# Nanobody recognition of 4-oxalocrotonate tautomerase

The target is 4-oxalocrotonate tautomerase from Cyanophyceae.

Target sequence: MPLINIRTVKGLLDEDKKQELYQRITELMVEIEGGGDPDFKKYVWILLEEHDASDWSISGVTLTEQTVREIKGKLV

Starting nanobody, numbered sequentially along the chain: QVQLQESGGGLVQAGGSLRLSCAASGSVLRGNMRTWYRQAPGKQREWVATMSSTGTTNYASSVEGRFTLSRDNAKNTVYLQMNSLKPEDTAVYYCNLWQRSSDYWGQGTQVTVSS

Folding the sequences together gives this model.
Amino acid sequence: MPLINIRTVKGLLDEDKKQELYQRITELMVEIEGGGDPDFKKYVWILLEEHDASDWSISGVTLTEQTVREIKGKLV
Amino acid sequence: QVQLQESGGGLVQAGGSLRLSCAASGSVLRGNMRTWYRQAPGKQREWVATMSSTGTTNYASSVEGRFTLSRDNAKNTVYLQMNSLKPEDTAVYYCNLWQRSSDYWGQGTQVTVSS
């Protein structure tokens, strides 16, 4: 049973984007691992974990709310 | 709320062809998966063919090479072209649409293949 664990920064995915993400990942696993049979959906597990920017340290640098706002401001 | 309408079923002789349609209306999202199933009397419903939201198609081994999916995005309609029909293909054919964790079903269309 495939588990897809998604760890990302809080603030980039609204509820509509989350649902689209779940849909597309599930379809991908049905197609590739399940051979296209939708019964395979029952084996696909997705865990989305969102973490505040301050919980991320990259190369010793803590992400900020400004980093998230900049990324979000460029998305359509 | 999504509504599905299957059409195109009927009576055909073995070796013949039919084209089924599955038209979707209502709150249909861009990213949805369309699947054809069929159920013959006394049998369990079986998977026939799937079209992914990106247009990739997959077929059950029993129909591969004979059945072909296509899509008209402007009409939110998926078609199942059924060629070289056999008496074993006789069934009620159901369309399923899956989006946002919800399955939607049509009422089915009867396909009867006489020998």
């Amino acid at each position: 049973m495939p588990l897809i664990n998604i760890r990302t920064v809080k603030g980039l995915l609204d509820e509509d984007k989350k649902q689209e993400l779940y849909q597309r990942i599930t379809e991908l696993m049905v197609e590739i691992e399940g051979g296209g049979d939708p019964d395979f959906k029952k084996y696909v597990w997705i865990l989305l974990e969102e973490h505040d920017a301050s919980d991320w340290s990259i190369s010793g640098v803590t992400l900020t709310e400004q980093t998230v706002r900049e990324i979000k401001g460029k998305l359509v | 709320q999504v509504q599905l309408q299957e059409s195109g079923g009927g009576l055909v002789q073995a070796g013949g062809s039919l084209r089924l349609s599955c038209a979707a209306s209502g709150s249909v999202l861009r990213g949805n998966m369309r699947t054809w199933y069929r159920q013959a009397p006394g049998k369990q419903r079986e998977w026939v063919a799937t079209m992914s939201s990106t247009g990739t198609t997959n077929y059950a081994s029993s129909v591969e090479g004979r059945f072909t999916l296509s899509r008209d995005n402007a009409k939110n309609t998926v078609y199942l072209q059924m060629n070289s029909l056999k008496p074993e293909d006789t069934a009620v054919y159901y369309c399923n649409l899956w989006q946002r964790s919800s399955d939607y079903w049509g009422q089915g269309t009867q396909v009867t293949v006489s020998s």

All structures and binding effects described here are computed predictions rather than measurements.

## The CDR2 and CDR3 loops

The first mutant is Ser52Tyr + Arg100Lys + Ser101Asp. In the binder's CDR2, Ser52 only grazes target Glu27. In CDR3, Arg100 forms a salt bridge with target Asp16 and contacts Gln19 and Gln23, while Ser101 has no steady partner. The predicted effect on binding is favorable, and all three substitutions are kept.

Tyr52 lies against target Glu27, Val30 and Glu31 and hydrogen-bonds to the Glu31 backbone, while binder Trp47 gains a hydrogen bond to the target's Gly36 backbone. Lys100 loses the salt bridge but retains a backbone hydrogen bond to target Gln23, and Asp101 brushes target Gln19. The ring's coverage of the helix is a plausible source of the gain, though this mutant cannot apportion credit.

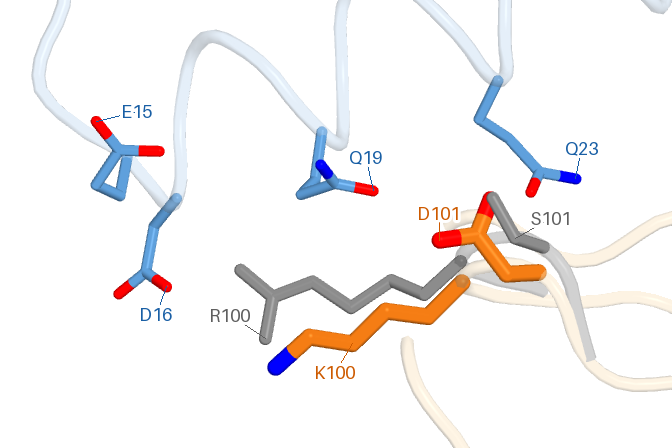
Arg100Lys + Ser101Asp near target Asp16, Gln19 and Gln23, with old side chains gray, new ones orange and target residues blue. Each close-up shows one of several predicted models, with close polar atoms joined by dashes; some don't hold up in repeat predictions, and the text doesn't count them.

Thr56Ser removes a methyl group from a CDR2 residue that hydrogen-bonds to target Glu31. The prediction classes this mutant as affinity-enhancing, and it is carried forward. Ser56 makes only faint contact with target Glu31 in this model, and Tyr52 loses its hydrogen bond there, so the contacts do not explain the gain.

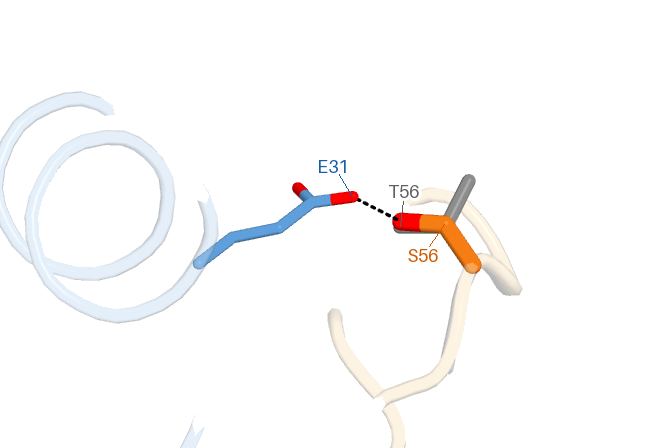
Thr56Ser beside target Glu31.

Thr50His replaces a CDR2 residue that hydrogen-bonds to the backbone of Gly36, in a target loop. Versus the best design so far, it is predicted to bind far worse. His50 keeps the bond and reaches target Pro38, but its neighbors rearrange. Binder Tyr37 trades target Pro38 for a hydrogen bond to Asp39, Trp47 loses its bond to target Gly36, and Asn58 leaves target Gly35. The larger side chain probably disturbs the seating of the loop.

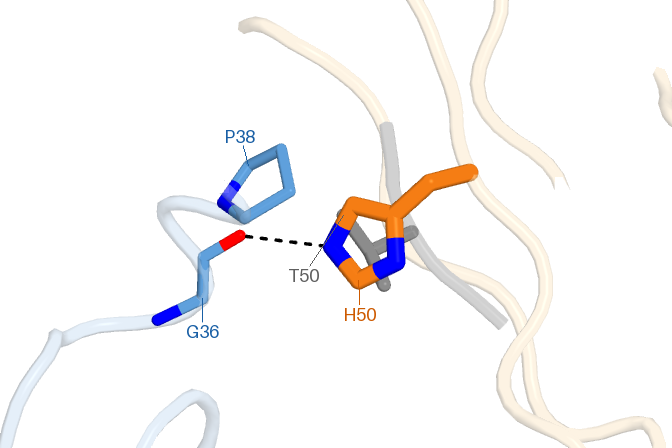
Thr50His beside target Gly36 and Pro38.

Tyr52Ser takes away the ring covering target Glu27, Val30 and Glu31. Evaluated for its effect on binding, the reversion is computed to be strongly unfavorable. Serine scarcely reaches target Glu27, and the framework loses both Tyr37's contact with target Pro38 and Trp47's hydrogen bond to target Gly36. This isolates the value of Tyr52, which likely buries the target's valine and the hydrocarbon stems of its glutamates.

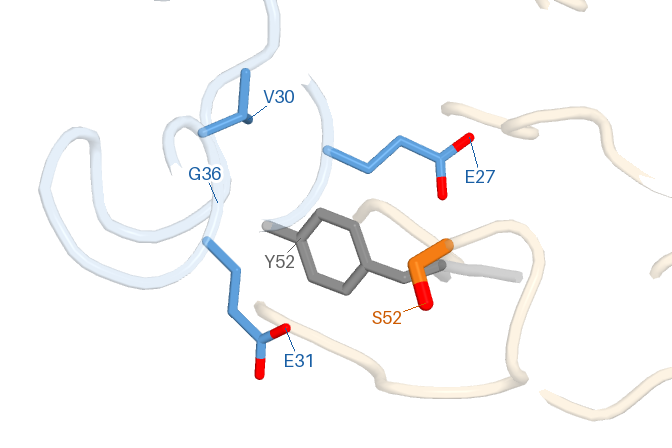
Tyr52Ser with target Glu27, Val30, Glu31 and Gly36.

## CDR1 and CDR2 along the target helix

Met33Leu alters a CDR1 residue resting against target Glu27 and Pro38. Its predicted classification is affinity-reducing, so methionine stays. Leucine touches the same partners, although binder Tyr37 loses contact with target Pro38. The flexible, unbranched methionine may fit better between helix and loop.

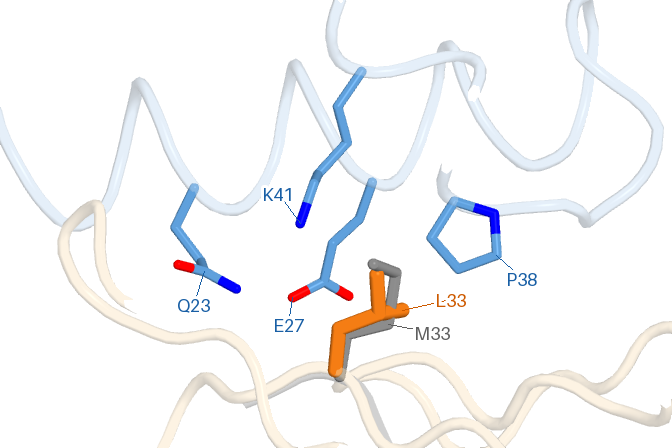
Met33Leu with target Gln23, Glu27, Pro38 and Lys41.

Gly31Gln + Tyr52Pro + Ser56Thr spans both loops. Binder Gly31, in CDR1, skims target Gln23 and Glu27, Tyr52 covers the patch around target Val30, and Ser56 lightly touches target Glu31. Compared with the best design so far, the mutant is expected to bind worse and is set aside. Gln31 reaches target Glu20 and Arg24, and Thr56 hydrogen-bonds to target Glu31, but Pro52 retains only target Glu27. Losing the aromatic ring probably outweighs the added contacts.

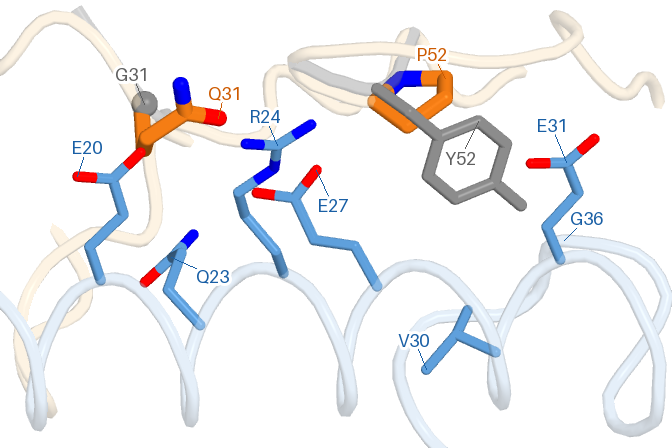
Gly31Gln + Tyr52Pro with target Glu20, Arg24, Glu27, Val30 and Glu31.

Gly31Ala + Asn32Ala + Tyr52Glu changes two CDR1 residues at the fringe of target Gln23 and Glu27, along with the ring on the helix. The computed call on binding is strongly unfavorable. Ala31 gains a backbone hydrogen bond to target Gln23 and Ala32 remains peripheral, while Glu52 sits against target Glu27 and Glu31. Repulsion among these carboxylates is a likely cause, though it is not tested alone.

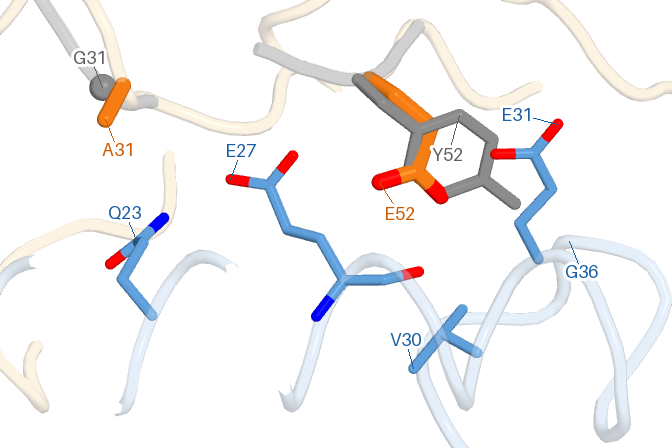
Gly31Ala + Tyr52Glu with target Gln23, Glu27, Val30 and Glu31.

Gly31Tyr puts a large side chain where glycine has only glancing contact with target Gln23 and Glu27. This mutant is classed as affinity-enhancing in the prediction and becomes the best design so far. Tyr31 lies against target Glu20 and Arg24 and hydrogen-bonds to Glu20. It appears to extend the interface along the helix, where long charged side chains offer both a surface for a ring and partners for a polar group.

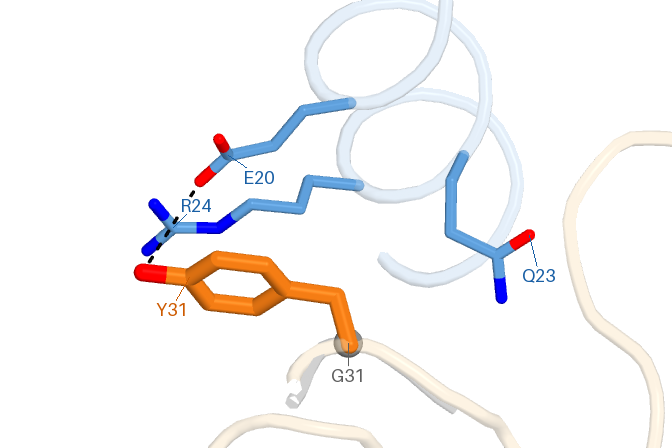
Gly31Tyr with target Glu20, Gln23 and Arg24.

Tyr52Phe removes just the hydroxyl from the ring on target Glu27, Val30 and Glu31. It is predicted to bind about as well as the best design so far, and tyrosine is retained. Phe52 covers the same residues plus target Gly36, suggesting that the ring matters more than the hydroxyl. The binder's Tyr37 contact and Trp47 hydrogen bond disappear here too, so their loss alone is unlikely to explain the penalties in other mutants.

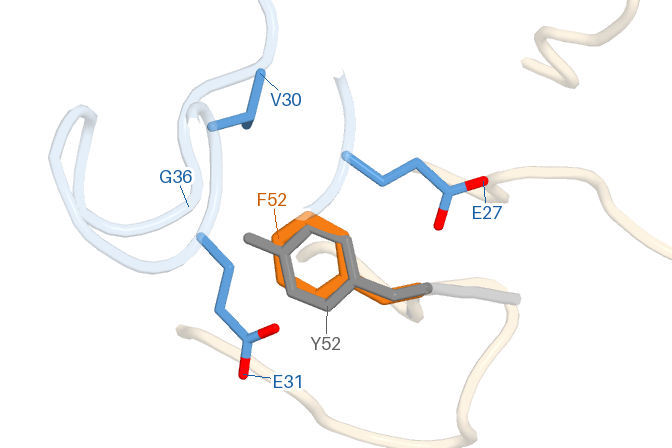
Tyr52Phe with target Glu27, Val30, Glu31 and Gly36.

## Around target Pro38 and Lys41

Trp98Glu replaces a CDR3 residue that nestles against target Gln23, Thr26 and Lys41 and makes a backbone hydrogen bond to Gln23. Its modelled effect on binding is strongly unfavorable. The mutant cannot be placed reliably on the target, so its contacts are unknown. Presumably a carboxylate cannot stand in for the broad indole surface, even with a lysine nearby.

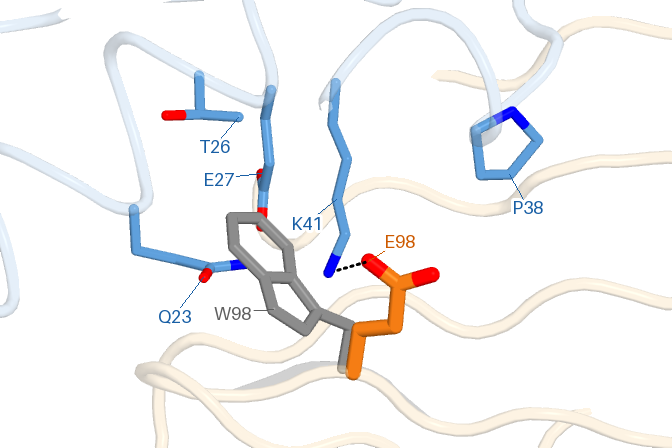
Trp98Glu with target Gln23, Thr26 and Lys41.

Thr35Asp changes a CDR1 residue in contact with target Pro38. The prediction places it in the affinity-reducing class by a wide margin. Asp35 still meets the proline, while binder Trp47 loses its hydrogen bond to target Gly36. The probable cost is stripping water from a charge beside a nonpolar ring that offers no compensation.

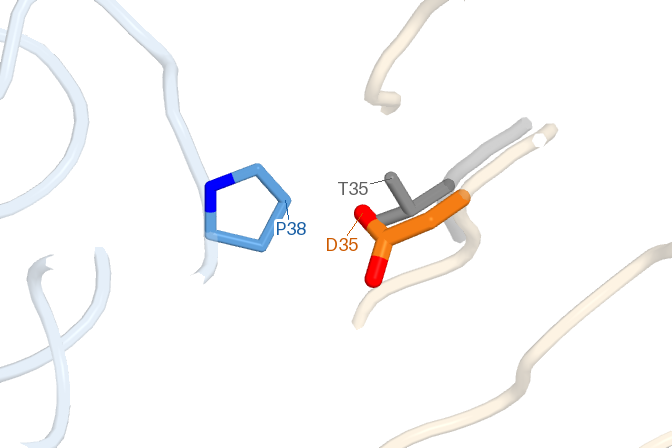
Thr35Asp beside target Pro38.

Tyr31Trp + Tyr52His + Asp103Arg involves all three CDRs. Tyr31 contacts target Glu20 and Arg24, Tyr52 covers the patch around target Val30, and Asp103 forms a salt bridge with target Lys41. Against the best design so far, predicted binding is far weaker. Trp31 keeps the tyrosine's partners and adds target Gln19 and Gln23, but His52 holds only target Glu31, and Arg103 brings a positive charge close to target Lys41. Repulsion and reduced helix coverage could both contribute, and the worth of Trp31 alone remains unknown.

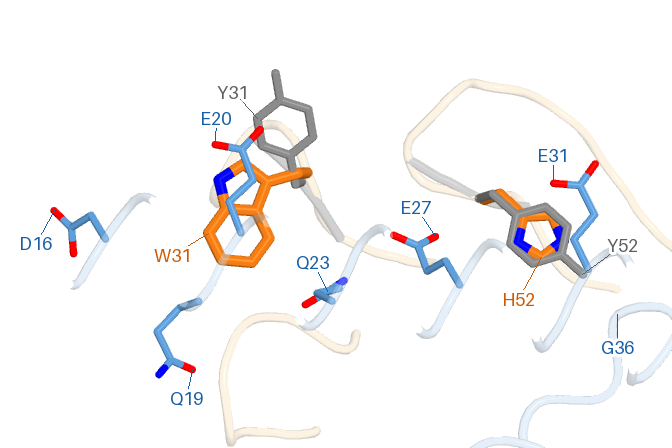
Tyr31Trp + Tyr52His with target Gln19, Glu20, Gln23, Glu27 and Glu31.

## CDR2 and the rim of the interface

Thr50Glu + Tyr52Ser + Ser53Gly falls entirely within CDR2. Thr50 hydrogen-bonds to the target's Gly36 backbone, Tyr52 rests on the helix, and Ser53 bonds to target Glu27 through both backbone and side chain. The predicted verdict on binding is strongly unfavorable, and no trustworthy model of the complex emerges. Tyr52Ser is costly even alone, and a new charge by the target loop and the loss of the Ser53 hydroxyl may add to the penalty.

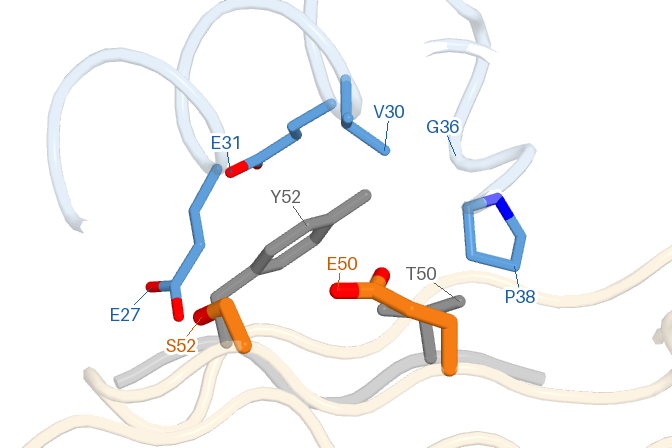
Thr50Glu + Tyr52Ser with target Glu27, Val30, Glu31, Gly36 and Pro38.

Asn58Ser shortens a CDR2 side chain lying over target Gly35 and Gly36. Its computed classification is roughly affinity-neutral, and asparagine stays. Ser58 only grazes those glycines and target Glu31, and Tyr52 slips off target Val30. Close packing at position 58 therefore seems dispensable.

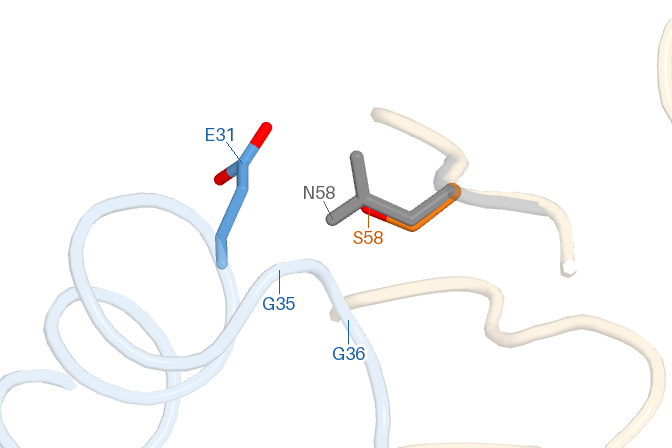
Asn58Ser with target Glu31, Gly35 and Gly36.

Asn32Gln lengthens a CDR1 amide that hardly meets target Gln23 and Glu27. The mutant is expected to bind about as well as the best design so far and is not adopted. Gln32 is just as peripheral, which probably explains why little changes.

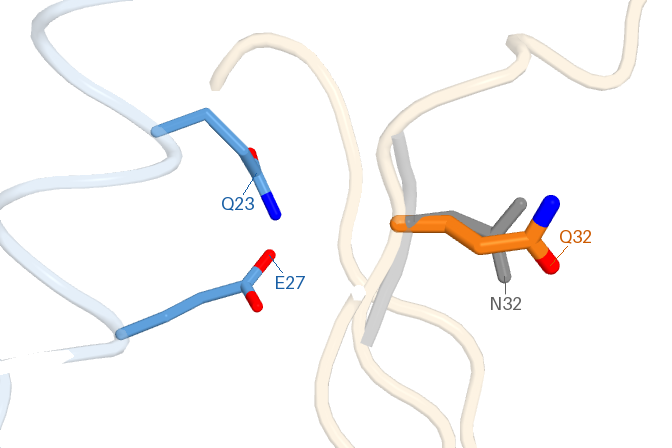
Asn32Gln near target Gln23 and Glu27.

Tyr52Arg exchanges the ring on target Glu27, Val30 and Glu31 for a positive side chain. The predicted effect on binding is strongly unfavorable. Arg52 touches both glutamates and forms a salt bridge with target Glu31, but leaves Val30. Since Asn58Ser tolerates losing that valine contact, the likelier problem is the missing aromatic ring, for which a flexible side chain and an ion pair seem a poor exchange.

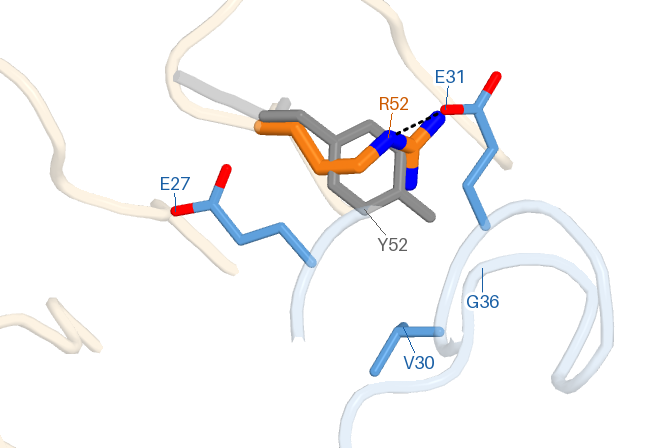
Tyr52Arg with target Glu27, Val30, Glu31 and Gly36.

## The interface as a whole

The best design overall carries Gly31Tyr + Ser52Tyr + Thr56Ser + Arg100Lys + Ser101Asp. It is predicted to bind far better than the starting nanobody, with moderate confidence in the modelled interface.

Final sequence: QVQLQESGGGLVQAGGSLRLSCAASGSVLRYNMRTWYRQAPGKQREWVATMYSTGSTNYASSVEGRFTLSRDNAKNTVYLQMNSLKPEDTAVYYCNLWQKDSDYWGQGTQVTVSS

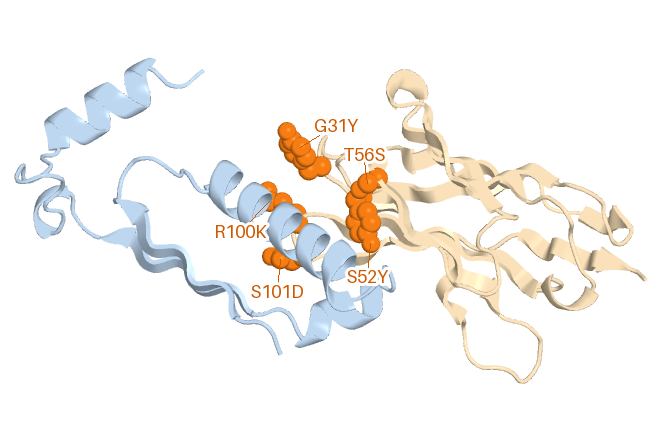
The final complex, with the target pale blue, the binder pale orange and side chains that differ from the start as orange spheres.

Although the target helix is rich in charges, the predictions favor covering it with aromatic rings. They prefer tyrosine at binder position 31 against target Glu20 and Arg24, tyrosine or phenylalanine at 52 over target Glu27, Val30 and Glu31, and tryptophan at 98 against target Gln23, Thr26 and Lys41. Near the target's Gly36 and Pro38, they favor the binder's flexible Met33 and small, uncharged Thr35 and Thr50, alongside framework Tyr37 and Trp47.

Polar contacts complete the final model, with Ser53 meeting target Glu27, Ser56 hydrogen-bonding to target Glu31, Lys100 meeting target Gln19 and Gln23, and Asp103 pairing with target Lys41. Of these, only the preference for serine over threonine at 56 is tested alone. Binder positions 32 and 58 tolerate the modest changes tried. The predictions argue against acids at 35 and 98, histidine at 50, leucine at 33 and, less certainly, a positive charge at 103. They also disfavor small or charged residues at 52, even one that gains a salt bridge.